# Reading a minibinder interface on a DUF3168 protein

## The target and its site

The target is a DUF3168 domain-containing protein from Microbacteriaceae, and the sequence shown may be just one domain of it.

Target sequence: MRQHTAWLVATIQEIPALATKTFVTVAKYPAPSADVKVLPPYVVIHPTAGADKSDRLDGPAVTQSPRFVVHAVGLNADQAAWAAEAIKDQLLINGRGVIPEIPGERPGQVWYTSPLPIQLDTDVSPALCYHVAECGFSSDPA

Starting design, an 84-residue helical minibinder: PSSEERARRRILEAEIQMDLREVIANSKSEKERDENIKAAIKELAREYSKDEIKRASKELYRRYAAKNVNEEMIKAIKRFIEKL

Folding the sequences together gives this model.
Amino acid sequence: MRQHTAWLVATIQEIPALATKTFVTVAKYPAPSADVKVLPPYVVIHPTAGADKSDRLDGPAVTQSPRFVVHAVGLNADQAAWAAEAIKDQLLINGRGVIPEIPGERPGQVWYTSPLPIQLDTDVSPALCYHVAECGFSSDPA
Amino acid sequence: PSSEERARRRILEAEIQMDLREVIANSKSEKERDENIKAAIKELAREYSKDEIKRASKELYRRYAAKNVNEEMIKAIKRFIEKL
């Protein structure tokens, strides 16, 4: 799971504007700059539990199915949409999911879905726009 | 370098970044920060050589230094390199 999350982070960070603004769980600078806002565009990745088969002790390998919720945040809907499209372009080539490269594993193609329209986060001031995507892949041990 | 080797390097850079953000967020003193950095290096060394870790951390430093916007990360990466 950690290498899977790291692969997704590395992949999104190939987008220059997001290279230091791709976060896991929380978009926050470390102290003492914790009160400095992260300026959009930025990305927050929420790893979730996937379906696993835990039948391996010293025997058969366990297939993993990491799943992520990805928030692309913008100052407005256009910026959020830009960030979301840039991320999508890293994950899908001609509508087909890329195959992650994870050492010691044989991943399948990334699946990607964007189930919601651009959202408005009014719990912050000024309000921000964000796009919600879900993505994931299966990975067999090598 | 092969495509697989390049992916391995990029993944390691991201792992170091994730570890250092966690270290900064969870450490209450400079002493605790240094101890947590050493622990992160030990865990990474189970999967990566010292040379691999050093290369990835220097590349991560270069990326953050070029942006010049996240001083705590820059300091943490530098401290991480010093402890290799």

The site combines a helical stretch of the target from Arg2 to Glu14, a strand at Thr22 to Val24 with its flanking loops, and a loop from Glu101 to Gly104. All structures and effects on binding here come from computer models, and none is measured.

Each round edits the working design, meaning the best so far, and is compared with it. Edited residues always belong to the binder.

## Helix 1 and the helix 3 flank

Round 1. What verdict would you give Ser3→Arg + Arg63→Leu for binding the target?

Prediction: Strongly unfavourable; binding goes far down.

In the starting design, Ser3 on helix 1 hydrogen-bonds to target Glu101, while Arg63 on helix 3 rests against target Ala19 and Thr20. Leucine is shorter than arginine and cannot hydrogen-bond through its side chain. The variant has no reliable docking position, so its contacts cannot tell us which edit is responsible.

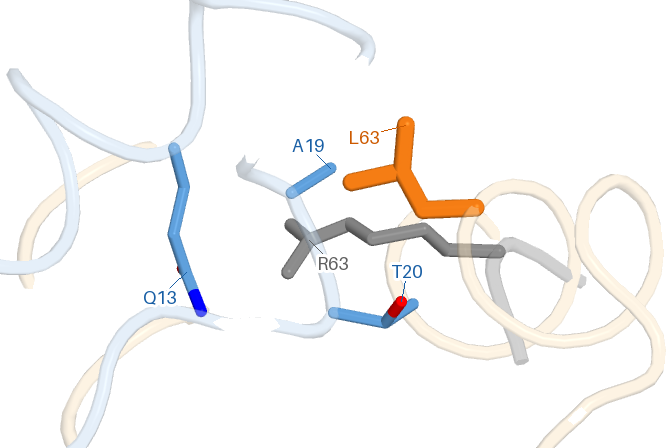
Arg63→Leu beside target Gln13, Ala19 and Thr20, with the old side chain gray, the new one orange and target residues blue. Dashes in these pictures mark polar contacts in a single prediction; the text follows the consensus of the predictions, so the two can differ.

Round 2. Does Ser3→His + Arg10→Asn give the target a stronger partner?

Prediction: No, a weaker one.

Both original residues make polar contacts from helix 1: Ser3 with target Glu101, and Arg10 through a salt bridge to target Glu14. Short, neutral asparagine cannot form that bridge, which may explain the loss. However, histidine arrives with it, and the variant's placement is uncertain.

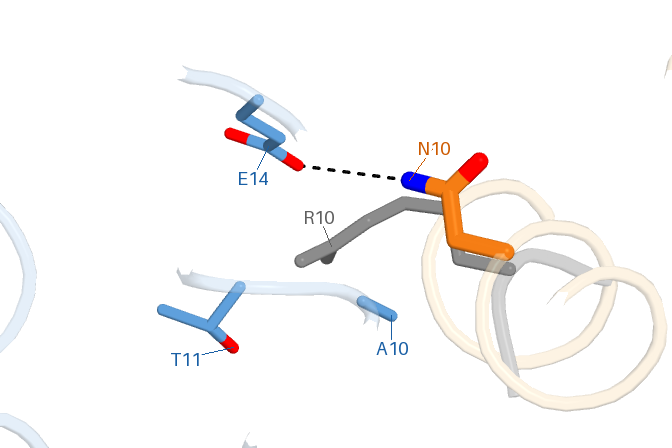
Arg10→Asn near target Ala10, Thr11 and Glu14.

Round 3. Is the Glu15→Leu + Ala25→Leu version a better binder than the working design?

Prediction: Yes, a far better binder.

On helix 1, Glu15 only grazes target Arg2, Gln3 and Ala6, and Ala25 makes no lasting contact. Leu15 now packs against target Arg2 and Ala6, and Leu25 against target Lys28 and Pro30. Arginine and lysine have hydrocarbon stems beneath their charged tips, so both leucines plausibly bury nonpolar surface. Their separate contributions are unknown, and both enter the working design.

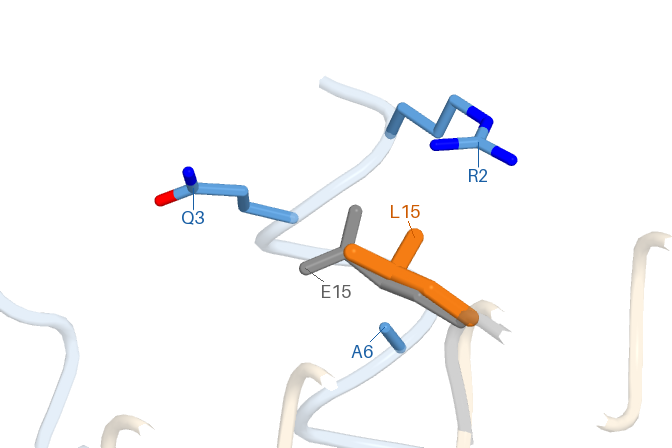
Glu15→Leu beside target Arg2, Gln3 and Ala6.

Round 4. How would you rate Ser3→Gly + Ile11→Val?

Prediction: Strongly unfavourable; binding drops sharply.

Ser3 only brushes target Glu101 in the current model, but Ile11 packs against target Trp7 and Ile102, bridging the target's helix and loop. Valine is one carbon smaller and could leave a gap, while glycine tends to loosen a helix. Either might matter, and the model cannot place the variant with confidence.

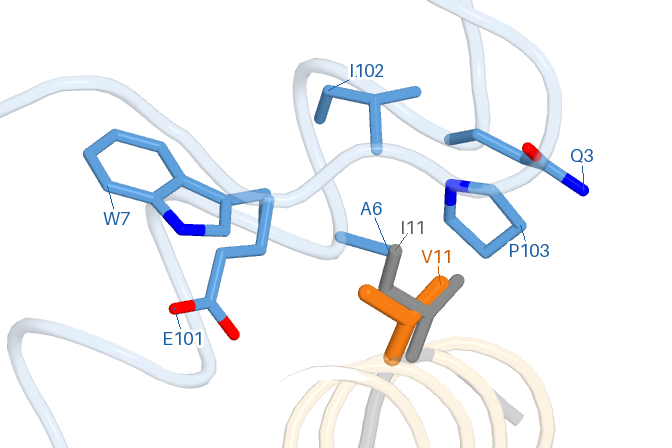
Ile11→Val among target residues including Trp7, Ile102 and Pro103.

Round 5. Would Arg8→Gln + Arg10→His make a stronger partner for the target?

Prediction: No, a much weaker one.

Gln8 keeps the packing that Arg8 has on target Pro103. His10, however, hardly reaches target Ala10 and Glu14, and the salt bridge to Glu14 disappears. Together with round 2, this suggests that position 10 needs a long, positive side chain, although neither round changes it alone.

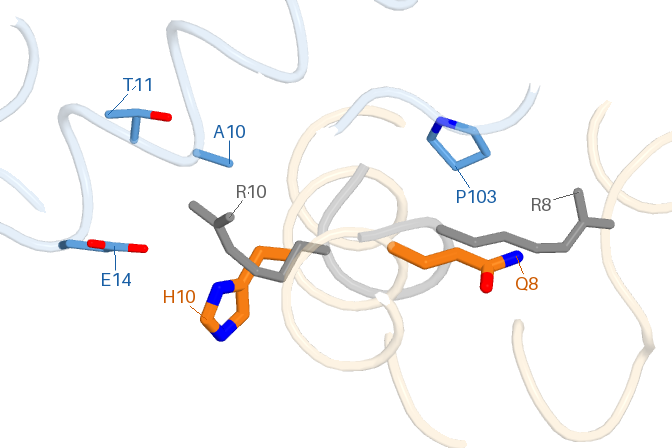
Arg10→His + Arg8→Gln with target Ala10, Thr11, Glu14 and Pro103.

## The rim and the middle of the interface

Round 6. Does the Ala7→Ser + Glu72→Arg version bind better than the working design?

Prediction: No, it is a far poorer binder.

Ser7 keeps alanine's packing on target Glu101 and adds a hydrogen bond to its backbone. On helix 4, Glu72 lies against target Pro30, Ala31 and Pro32; Arg72 gives up Pro32 but hydrogen-bonds to the Ala31 backbone. Binder Lys67 also loses its bond to the backbone of target Pro16. These trades do not clearly explain so large a drop, but they show that new hydrogen bonds are no guarantee of a gain.

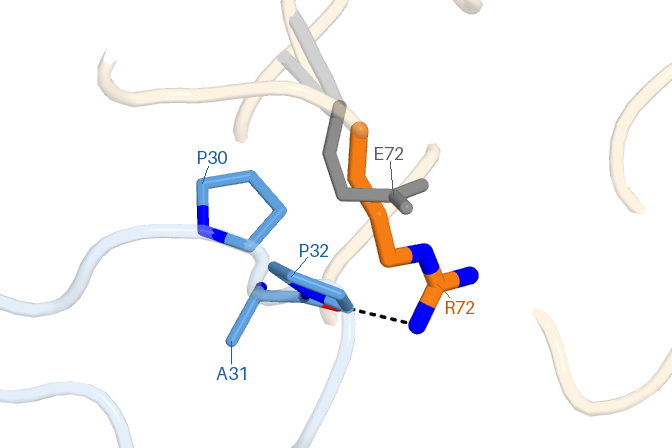
Glu72→Arg beside target Pro30, Ala31 and Pro32.

Round 7. What is your verdict on Asp19→Ala + Tyr48→Val?

Prediction: Strongly unfavourable; binding falls a long way.

Asp19 on helix 1 forms a salt bridge with target Arg2, which alanine cannot do. Tyr48, in a loop, has only a glancing contact with target Gln3. The missing charge is a reasonable suspect, though tyrosine could also support the binder's own fold. No dependable pose emerges to settle the matter.

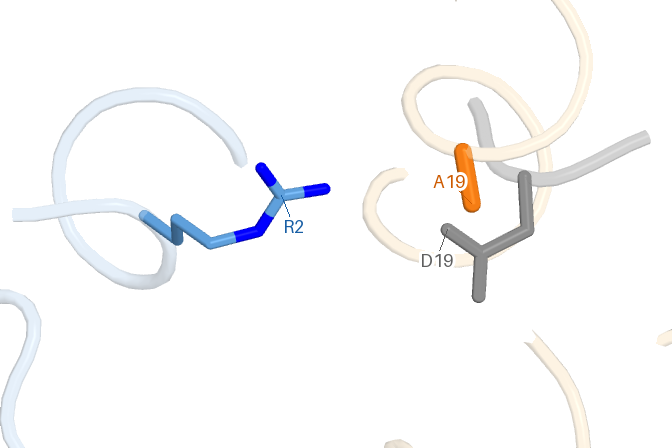
Asp19→Ala near target Arg2.

Round 8. Can Leu15→Gln + Gln17→Ser give the target a stronger partner?

Prediction: No, a far weaker one.

Leu15 packs on target Arg2 and Ala6, and Gln17 hydrogen-bonds to target Gln13. The edits make the first position polar and the second much shorter, perhaps weakening both contacts in the middle of helix 1. This remains an inference, since the variant's docking is uncertain.

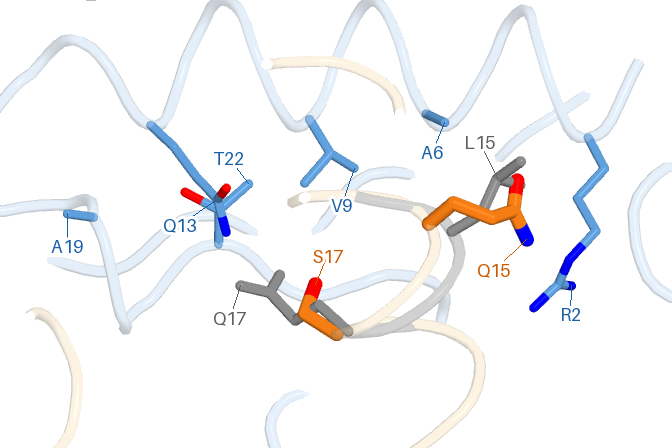
Leu15→Gln + Gln17→Ser with target residues including Arg2, Ala6 and Gln13.

Round 9. Is Leu25→Met + Tyr48→Asn + Tyr64→Asn a better binder than the working design?

Prediction: No, a much poorer binder.

Leu25 lies against target Lys28 and Pro30, Tyr48 skims target Gln3, and Tyr64 on helix 3 packs on target Thr20. Methionine stays nonpolar but is more flexible, while each asparagine replaces a broad aromatic ring with a small amide. Lost packing is plausible, but with no trustworthy pose the cause stays open.

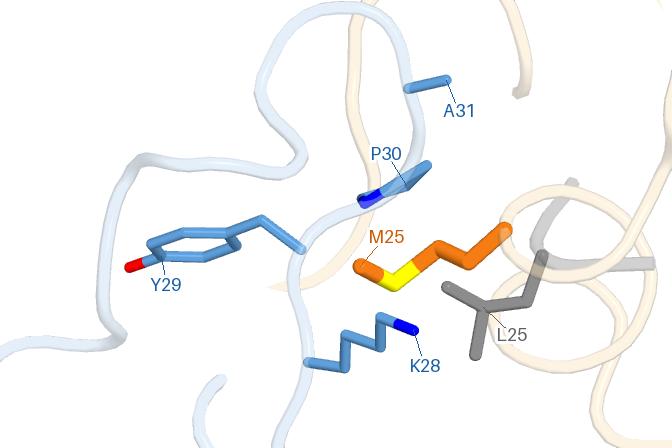
Leu25→Met near target Lys28, Tyr29, Pro30 and Ala31, with the variant laid onto the earlier design's pose.

Round 10. What verdict fits Arg21→Leu + Leu44→Tyr + Asn70→Gln?

Prediction: Neutral; binding is about flat.

Arg21 hydrogen-bonds to the backbone of target Thr20 and Thr22 and packs on target Phe23. Leu21 gives up those bonds, keeps Phe23 and reaches target Pro30, so packing may offset the polar loss. On helix 2, Tyr44 loses leucine's faint touch on target Arg2. The loop residue Gln70 rests on target Tyr29 as asparagine does, and binder Glu72 slips off target Ala31. These edits are not kept.

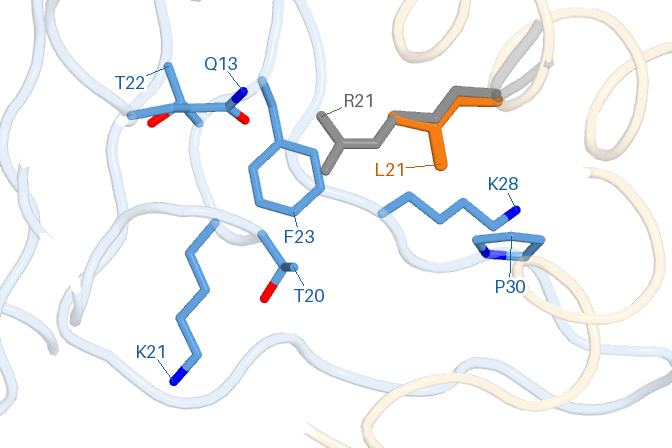
Arg21→Leu with target residues including Thr20, Thr22, Phe23 and Pro30.

## The binder's N-terminus and helix 3

Round 11. Does Pro1→Ser + Lys58→Glu offer the target a stronger partner?

Prediction: Yes, a stronger partner.

Neither position 1 at the chain's start nor position 58 on helix 3 touches the target steadily, before or after, so contacts do not explain the gain. An indirect effect on the binder's fold or overall charge is possible. Both edits join the two leucines in the working design.

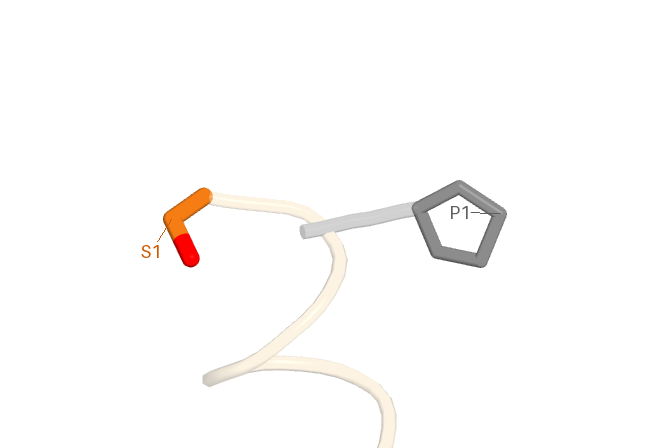
Pro1→Ser, with the old binder laid onto the new pose and no target residue close enough to draw.

## Helix 1 and its neighbours

Round 12. Is the Arg9→Gln + Leu15→Glu + Gln17→Val version the better binder?

Prediction: No, it is far poorer.

Position 9 makes no steady contact either way. Glu15 engages target Arg2 through packing, a salt bridge and a backbone hydrogen bond, but loses leucine's packing on target Ala6. Val17 cannot hydrogen-bond to target Gln13 and scarcely meets it, and binder Ser3 loses its bond to target Glu101. The new charge pair apparently does not make up for these losses.

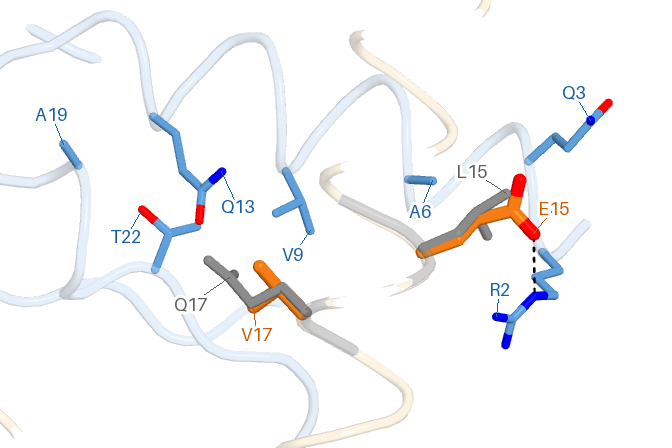
Leu15→Glu + Gln17→Val with target residues including Arg2, Ala6 and Gln13.

Round 13. How would you judge Ala7→Asn + Tyr64→Gln?

Prediction: Strongly unfavourable; binding goes far down.

Ala7 sits against target Glu101, and Tyr64 against target Thr20. Asparagine suits a helix less well than alanine, and glutamine lacks tyrosine's flat packing surface. The variant's placement is unreliable. Rounds 6 and 9 also alter one of these positions each and also lose, which hints that both matter without isolating either.

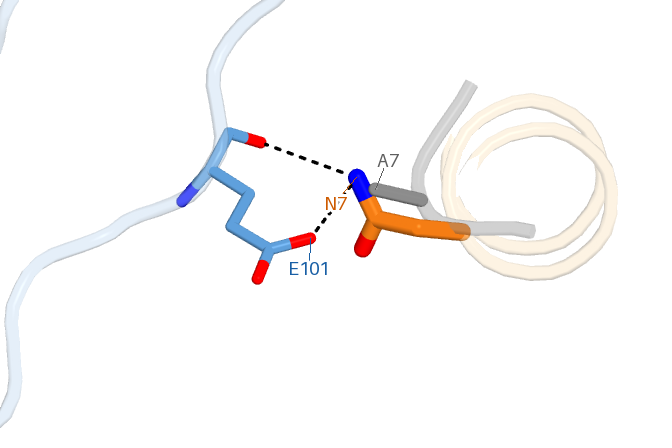
Ala7→Asn beside target Glu101.

Round 14. Would the target find a stronger partner in Leu15→Met + Gln17→Asn?

Prediction: No, a much weaker one.

Met15 keeps leucine's packing on target Arg2 and Ala6 and adds target Gln3. Asn17, one carbon shorter than glutamine, loses the hydrogen bond to target Gln13. Binder Arg21 also loses its bonds to the backbone of target Thr20 and Thr22, while binder Lys67 gains packing on Thr20. The shorter amide may be unsettling this polar patch.

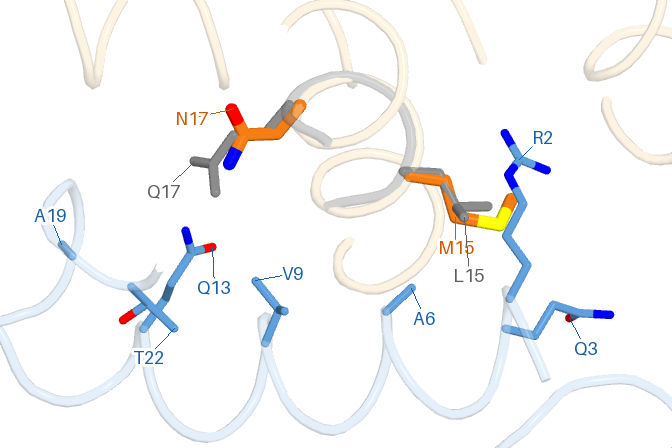
Leu15→Met + Gln17→Asn with target residues including Arg2, Gln3, Ala6 and Gln13.

Round 15. Does Leu15→Met + Gln17→Val make a better binder than the working design?

Prediction: No, a far poorer one.

Met15 again packs on target Arg2, Gln3 and Ala6, while Val17 has no lasting contact with the target. Serine, asparagine and valine at position 17 all accompany large losses, suggesting that glutamine's reach to target Gln13 matters. Position 15 changes every time too, so losing leucine could equally contribute.

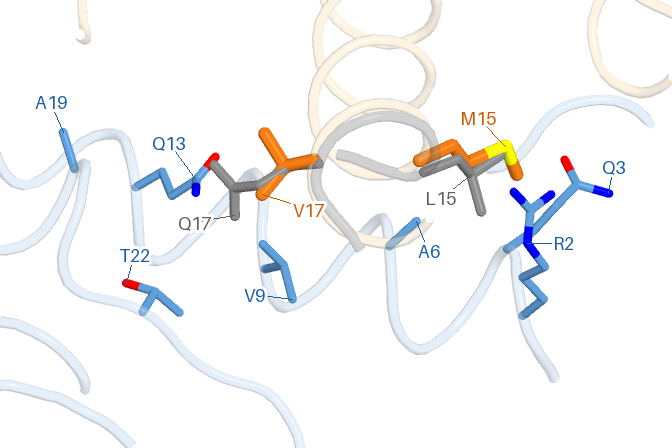
Leu15→Met + Gln17→Val with target residues including Arg2, Gln3, Ala6 and Gln13.

Round 16. What verdict would you give Ser3→Arg + Arg21→Gln + Val69→Pro?

Prediction: Favourable; binding goes up.

Arg3 replaces serine's hydrogen bond to target Glu101 with packing and a salt bridge, and binder Glu4 and Ala7 gain packing on target Pro103. Gln21 drops the bond to target Thr20 but retains the Thr22 backbone bond and Phe23 packing. Binder Gln17 now bonds to that Thr22 backbone too. In a loop, Pro69 loses valine's slight contact with target Thr20.

All three edits are kept, and none can take sole credit. Arg3 also appears in round 1, so that loss may stem from Arg63→Leu, although the surrounding sequence differs.

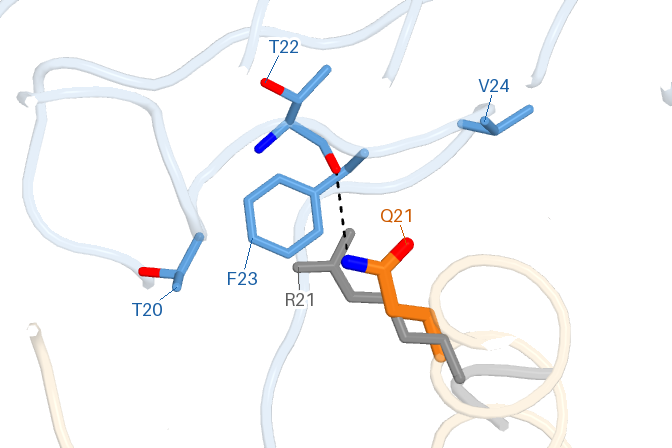
Arg21→Gln beside target Thr20, Thr22, Phe23 and Val24.

## What the target wants from a binder

The round 16 design is the best overall, with a confidently modelled interface and far better predicted binding than the start. It carries Pro1→Ser + Ser3→Arg + Glu15→Leu + Arg21→Gln + Ala25→Leu + Lys58→Glu + Val69→Pro.

Final design: SSREERARRRILEALIQMDLQEVILNSKSEKERDENIKAAIKELAREYSKDEIKRASEELYRRYAAKNPNEEMIKAIKRFIEKL

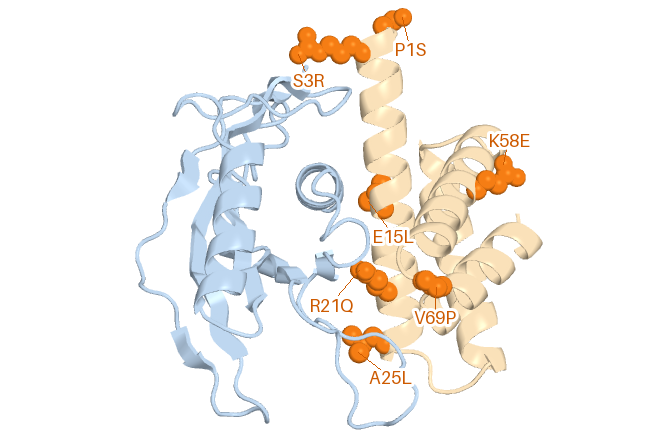
The whole final complex, with the target pale blue, the binder pale orange and side chains that differ from the start as orange spheres.

Because every round combines edits, preferences at single positions are inferences. The predictions favor a nonpolar face along binder helix 1: Ile11 against target Trp7 and Ile102, Leu15 against target Arg2 and Ala6, and Leu25 against target Lys28. Between them, the untested Ala14 and Met18 pack on the target's helix. Small Ala7 suits the loop at target Glu101 and Pro103.

Around that face, the predictions favor matching charges: binder Arg3 with target Glu101, Arg10 with target Glu14, and Asp19 and the untested Glu22 with target Arg2. Position 17 appears to need glutamine's long amide to reach target Gln13. Position 21 is more tolerant, with arginine, leucine and glutamine all packing on target Phe23. On helix 3, long Arg63 and aromatic Tyr64 cover target Thr20.

The modelled results argue against shortening binder residues 10, 11 or 17, removing the charge at 19, making 7 or 15 polar, or giving up Arg63 and the tyrosines at 48 and 64. They also caution against trading established packing for a new hydrogen bond or salt bridge.